User: The target is the putative acetyltransferase SA2342 from Bacillota, possibly just one domain of it.

Target sequence: MNVLKRIKKQIVLGLVNSVFQGTHAFGIKRTLLNCCEGIQIGMGTKIVTPIHVPGVSSLEIGENCWIGRDFSLEGNGKVHIGSNCDLAPAIVCVTGSHEIGDYNRRAGEGYNSGIGIGDGSWLGTRTIILPGIDIGKAVVIGAGSVVTKNLAEGSVYVGNPAKLMRKL

Starting nanobody, numbered sequentially along the chain: QVKLQESGGGLVQPGESLTLSCAVSVRSISGYRLGWYRQAPGKQREMVASIGINGFTDYLDSVKGRFTVSRDNTKNTVKLQMNSLKPEDTAIYYCNAFEVDDAIRYRYWGQGTQVTVSS

Here is the predicted structure of the unmutated complex.
């Protein structure tokens, strides 16, 4: 991403997170965000800002989603959210991690791994998703959960670490 | 334990195509995020393409529209179709598998296959 495109992204994020902050102006915010390289937001999706999508990271969201306030993409990887998803406030998608290093520094060589969230999923407030996780279609995740494994479609998961509560 | 073997590298002219293939020695790759990385001389290894369990793909910006990653869970293979190759694509290409276990994330690598695009 060249310097001009990074500046444009910073300006757009500044606007949606200040002037257009909150639970309104969804059409304008979607249009502005879609001007950024690496951001694609489908028709009908509503984003409550602030939203954090840093630098060279990528965010793709399908159609007719609700993205609650304070969604955060951490790291430089890609997050893909399907269509008809409902994300409660303060969802964190962590795409960056480290190899486990030696005694002198446990955070070794850095890397990124993407995250996928299948269509129709409902994520409770303050859910944290770790790098490389794929969440299936129509998954329900309880508030405050930490997702450490891939989640099978059509099921309810809760806790830290998130565990299968029941199939739907 | 998890072994990855790349094939399909070689020397090509600019604008030509190559298909890389990776055989993964496990019972099933259906539980793995798979991908391709590359490393040019004097550079850091970089992600080129990845494909998740749900088929979701991600690409390095410079290869978008030219490269396509795919997986065949029945043959335990992952492929990288590389079209419109450029001299800057010259590198050793590594197959990668990413396994997620609650406590531990495992990254497995192949030995690499050389791709050279002459000028």

Advisor: All structures and binding outcomes here are computational predictions, and none has been measured.

User: What happens with F56T in CDR2 and R107G in CDR3?

Advisor: Predicted binding is much weaker. In the starting design, the binder's Phe56 rests against target His80, while its Arg107 forms a salt bridge with target Glu99 and lies against Tyr111. The variant has no reliable modelled placement. Losing both an aromatic surface and a charge pair could explain that, but their effects cannot be separated.

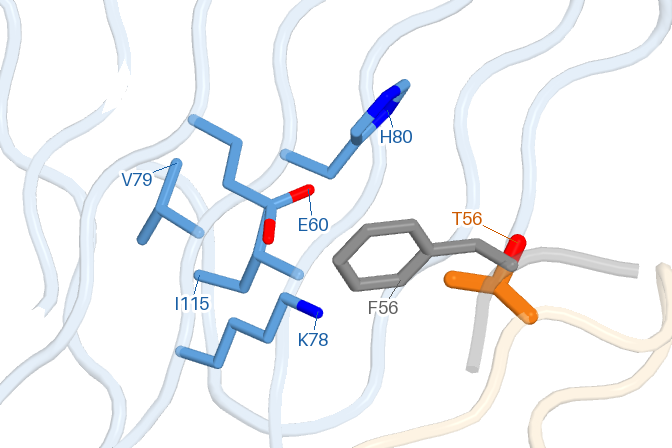
F56T near target Lys78 and His80, with the old side chain gray, the new one orange and target residues blue. In every panel, a dashed line is a polar contact in that particular model; the text counts only contacts that most of the models share.

User: And F56I with D58E, both in CDR2?

Advisor: The pair is predicted to destabilize the complex. Ile56 still touches target His80, and Glu58 meets target Lys78 as Asp58 did. A branched side chain may cover histidine less well than a flat ring, though the contacts show no clear cause.

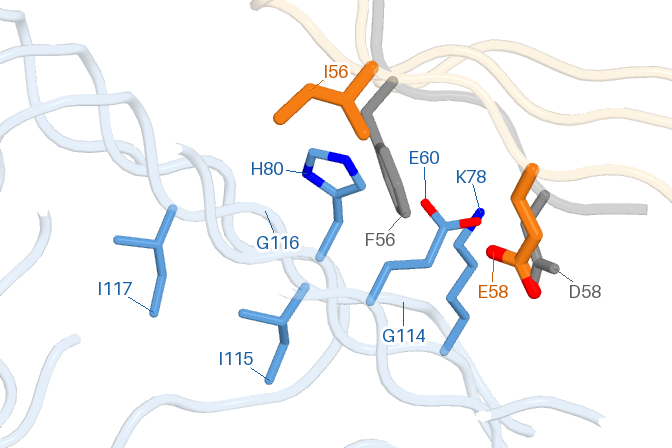
F56I and D58E beside target Lys78 and His80.

User: How about I53N in CDR2 with V100Q in CDR3?

Advisor: This variant has far weaker predicted binding. Asn53 keeps the backbone hydrogen bond to target Asp134 but loses isoleucine's packing against Asp134 and Asn150. Gln100 retains only target Ile133, where valine also touched Gly132. Polar amides probably substitute poorly for these hydrophobic side chains.

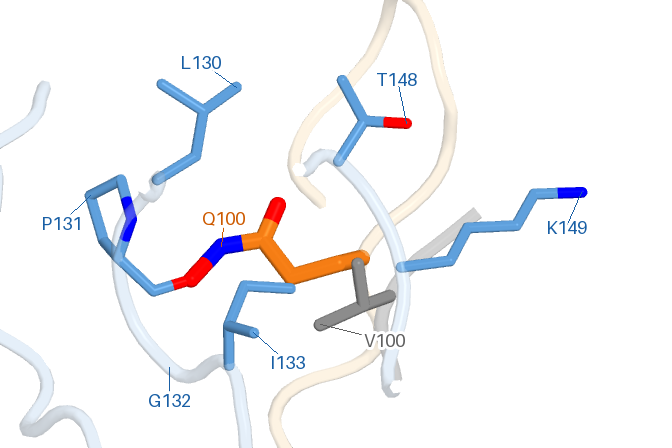
V100Q near target Gly132 and Ile133.

User: What does R33K in CDR1 do alongside F56Y?

Advisor: Predicted binding weakens. Lys33 keeps arginine's hydrogen bond to the backbone of target Gly114, but loses the packing there and the salt bridge to Asp134. Tyr56 stays against target His80 and adds hydrogen bonds to Glu60 and Lys78. Positive charge alone may be insufficient at 33, since arginine's broad guanidinium group can span several partners.

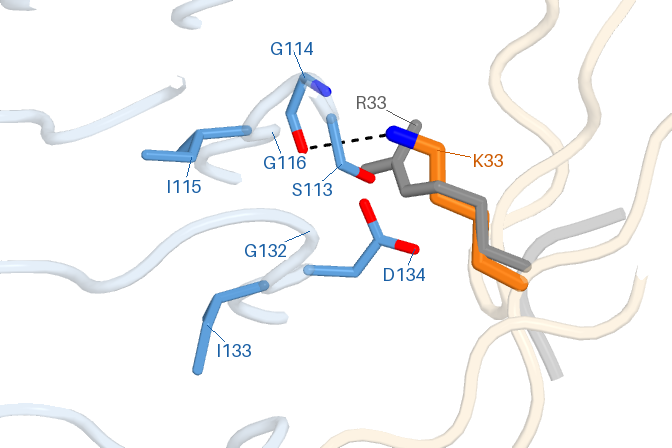
R33K near target Gly114 and Asp134.

User: What if I53N is paired with D58Q?

Advisor: Together they are predicted to destabilize the complex. Gln58 adds a hydrogen bond to the backbone of target Lys78, but gives up a negative charge beside that lysine. Asn53 again loses the packing against target Asp134 and Asn150, and the binder's Asp102 loses its hydrogen bond to target Thr148.

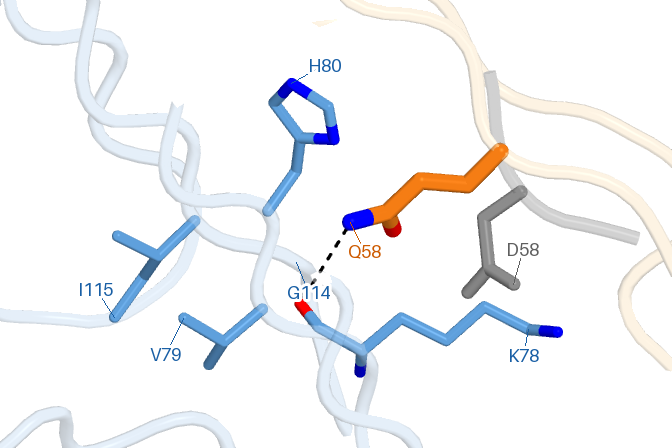
D58Q beside target Lys78 and His80.

User: And D58E with F98L in CDR3?

Advisor: Predicted binding is stronger, making this the best design so far, and both substitutions carry forward. Glu58 remains against target Lys78. Leu98 touches only target Gly132, whereas phenylalanine also reached Tyr111 and Ser113. That shrinking contact does not explain the gain, although a smaller residue might let neighbouring loops settle better.

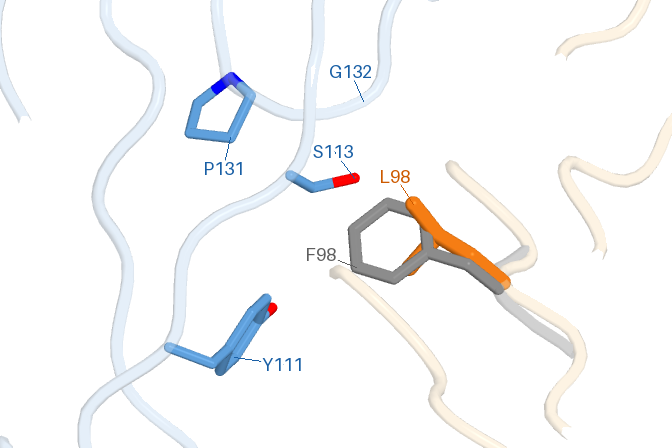
F98L near target Tyr111, Ser113 and Gly132.

User: From there, what do R33D and F56Y do?

Advisor: They are predicted to destabilize the complex severely. Arg33 contacted target Gly114 and Gly132 and paired with Asp134, while Phe56 covered target His80, Gly116 and Ile117. The variant cannot be positioned with confidence, but an aspartate at 33 would plausibly repel the target's Asp134.

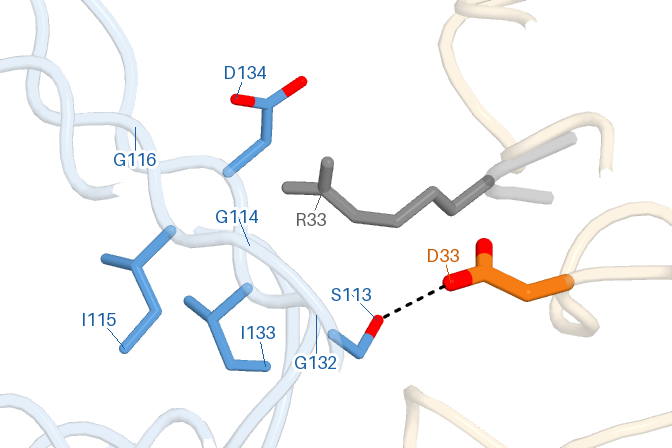
R33D near target Gly114, Gly132 and Asp134.

User: What about N54V in CDR2 and I104F in CDR3?

Advisor: The modelled binding is weaker. Valine cannot make Asn54's hydrogen bond to the backbone of target Ile135, and sits against Gly136 instead. Phe104 reaches target Ile100, where the binder's Ile104 had no consistent partner. The added hydrophobic contact may not repay the lost bond.

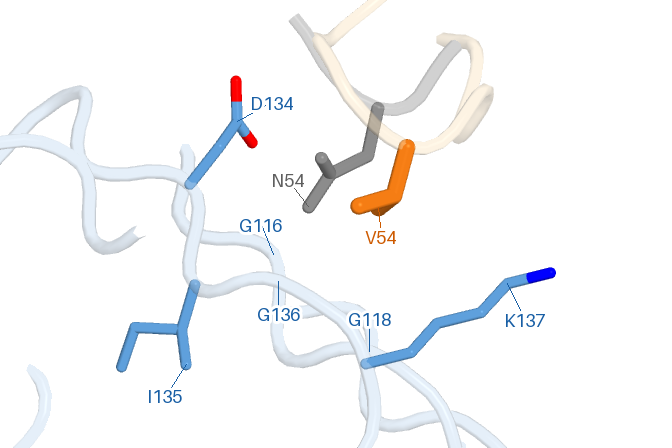
N54V near target Ile135 and Gly136.

User: Suppose I53T comes with L98F, restoring the phenylalanine?

Advisor: Predicted binding falls sharply. Thr53 adds a hydrogen bond to target Asp134 but no longer reaches Asn150, and the binder's Asn54 loses its bond to target Ile135. Phe98 extends from target Gly132 to Tyr111, Ser113 and Pro131. Either substitution could be responsible, and extra contacts evidently need not mean a better fit.

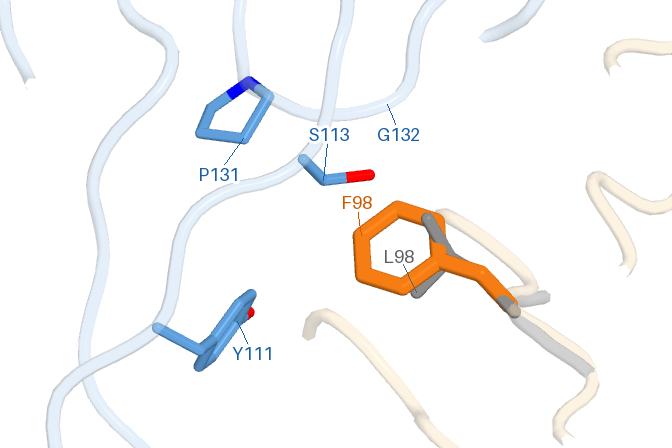
L98F near target Tyr111, Ser113, Pro131 and Gly132.

User: How do E58Y and D102N, in CDR3, fare?

Advisor: This combination is predicted to destabilize the complex. Tyr58 spreads from target Lys78 to His80 and Gly114, and hydrogen bonds to the Ile115 backbone. Asn102 only grazes target Thr148, losing aspartate's hydrogen bond there and its salt bridge to Lys149. Removing negative charges beside target lysines may outweigh the tyrosine's gains.

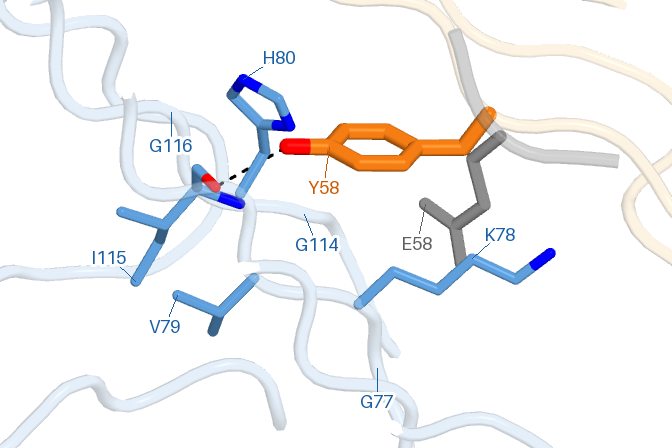
E58Y near target Lys78, His80 and Ile115.

User: And I53K with L98G?

Advisor: Binding is predicted to be much weaker. Lys53 reaches the backbone of target Leu151, but loses the backbone hydrogen bond to Asp134 and the contact with Asn150. Gly98 gives up leucine's contact with target Gly132. The lysine forms no salt bridge with Asp134, so its charge seems poorly placed.

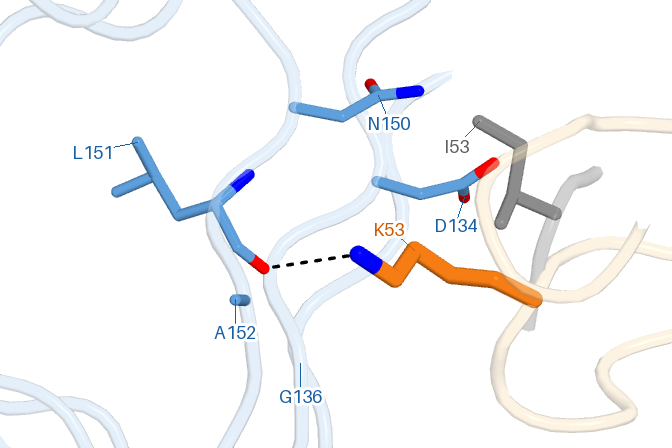
I53K near target Asp134, Asn150 and Leu151.

User: What about G52S and F56I, both in CDR2?

Advisor: Predicted binding is weaker. Ser52 just brushes target Asp134, as glycine did. Ile56 keeps target His80 but loses Gly116 and Ile117, and the binder's Asn54 loses its bond to target Ile135. The ring seems better suited to covering these strands.

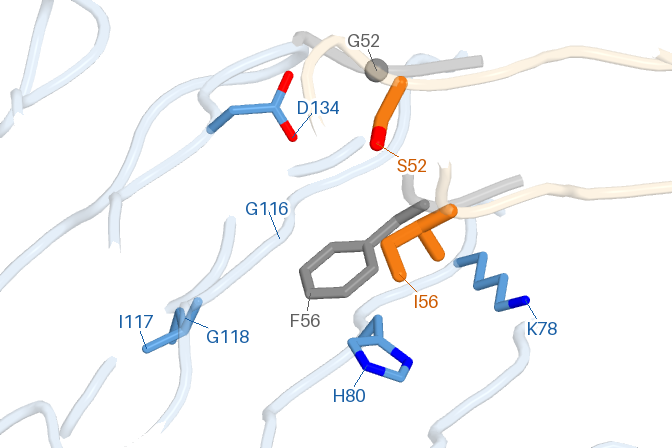
G52S and F56I near target His80, Gly116, Ile117 and Asp134.

User: What follows from G52R with D102S?

Advisor: A large destabilization is predicted, with no dependable bound arrangement. Gly52 lay at the edge of target Asp134, where arginine may be too bulky despite its complementary charge. Serine also cannot reproduce Asp102's salt bridge to target Lys149.

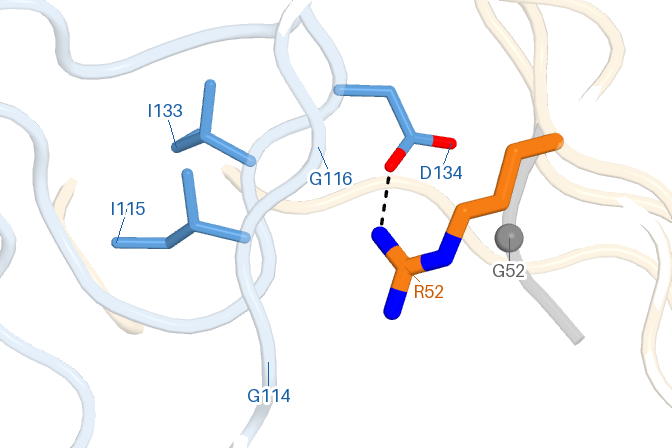
G52R near target Ile133 and Asp134.

User: And combining I53T with F56I?

Advisor: Predicted binding is far weaker, and the variant's placement is uncertain. Ile53 lay against target Asp134 and Asn150, and Phe56 against target His80, Gly116 and Ile117. Shrinking both may leave CDR2 too little nonpolar surface to seat itself.

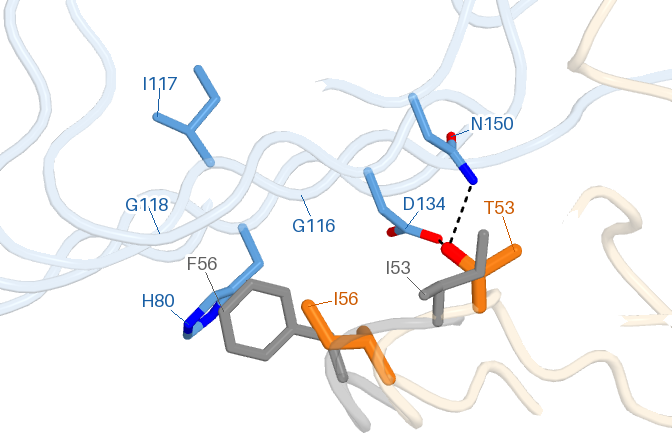
I53T and F56I near target His80, Asp134 and Asn150.

User: How does F56I behave with D102E?

Advisor: This pair is predicted to destabilize the complex greatly. No trustworthy arrangement emerges to show the new contacts. The phenylalanine ring is gone from target His80, and glutamate keeps the charge but may be too long to reproduce Asp102's bonds to target Thr148 and Lys149.

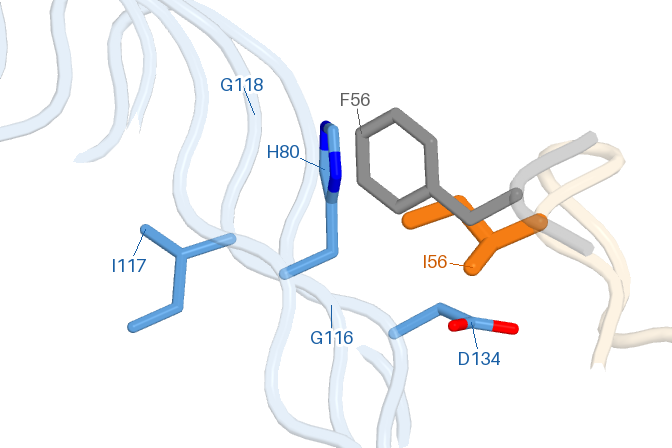
F56I near target His80, Gly116 and Ile117.

User: What do L98S and A103G do in CDR3?

Advisor: They are predicted to stabilize the complex, and both carry forward into the best design so far. Ser98 drops leucine's contact with target Gly132. Gly103 forms a backbone-to-backbone hydrogen bond with target Thr148, where alanine had no lasting contact. The binder's Gly31, Arg33 and Asn54 also gain hydrogen bonds, to target Asn150, Gly132 and Gly116 respectively. Glycine's flexibility and a smaller residue at 98 may allow a closer fit, but neither substitution is isolated.

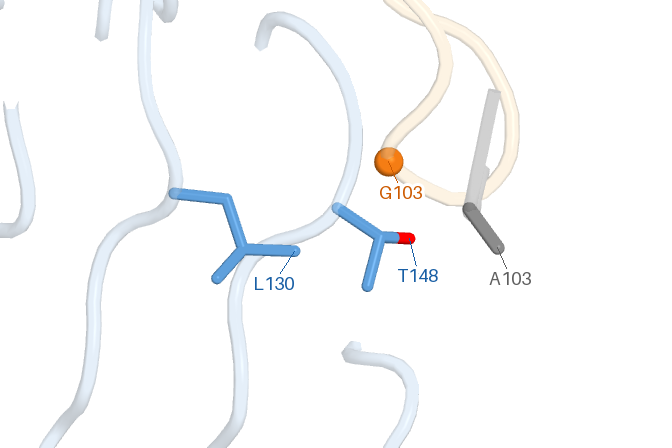
A103G near target Leu130 and Thr148.

User: And then D102T with R105M, also in CDR3?

Advisor: Predicted binding weakens. Asp102 now holds target Thr148 through its backbone, and threonine preserves that bond. Arg105 pairs with target Glu99 and rests against Tyr111, whereas Met105 shifts to Ser113 and Gly132. The lost salt bridge is the likeliest cause.

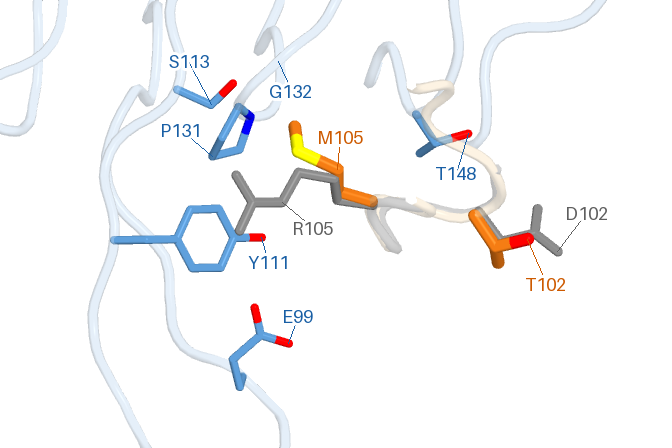
D102T and R105M near target Glu99, Tyr111 and Thr148.

User: What about R33F with G52H?

Advisor: The complex is predicted to be much less stable, and no convincing placement is found. Phenylalanine cannot supply Arg33's hydrogen bonds to target Gly114 and Gly132 or its salt bridge to Asp134. Histidine may crowd the spot beside Asp134 that Gly52 left open.

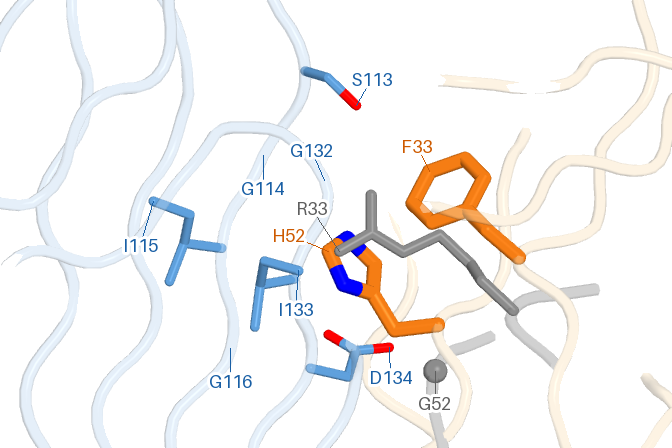
R33F and G52H near target Gly114, Gly132 and Asp134.

User: Which design is best overall, and what does this target want from a binder?

Advisor: The best carries D58E, F98S and A103G relative to the start. Its predicted binding is much stronger, and its interface is modelled with confidence.

Final sequence: QVKLQESGGGLVQPGESLTLSCAVSVRSISGYRLGWYRQAPGKQREMVASIGINGFTEYLDSVKGRFTVSRDNTKNTVKLQMNSLKPEDTAIYYCNASEVDDGIRYRYWGQGTQVTVSS

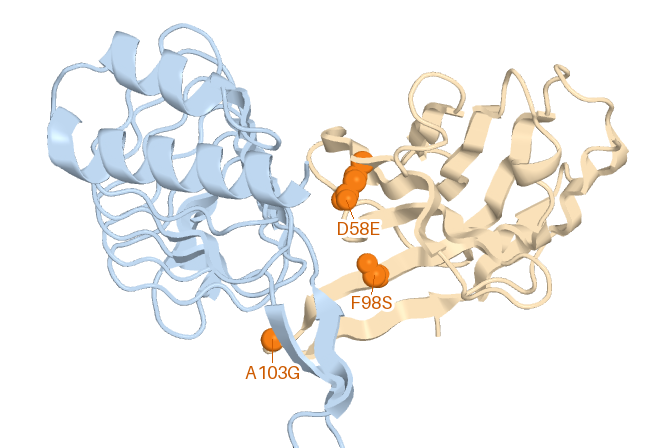
The whole final complex, with the target pale blue, the binder pale orange and side chains that differ from the start as orange spheres.

Substitutions came in pairs, so preferences at single positions are inferences. The predictions favor an interface centred on target Asp134 and the exposed backbone around it. The binder's Arg33 pairs with that aspartate while bonding to target Gly114 and Gly132. Beside it, CDR2 appears to need glycine at 52, hydrophobic isoleucine at 53 against Asp134, and asparagine at 54 to bond to the backbone of target Gly116 and Ile135. Phenylalanine at 56 covers target His80 to Gly82 and Gly116 to Gly118, and an acidic residue at 58 suits target Lys78.

In CDR3, the predictions favor a smaller residue than phenylalanine at 98, and valine at 100 against target Gly132 and Ile133. Asp102 and a flexible Gly103 present their backbone to target Thr148, while Arg105 meets target Glu99 and Tyr111.

They argue against replacing Arg33, even with lysine, adding bulk at 52, putting polar or charged residues at 53, losing the ring at 56, or removing the charge at 105. Added side-chain contacts often accompany weaker predicted binding, so a close fit to the target's backbone appears to matter more.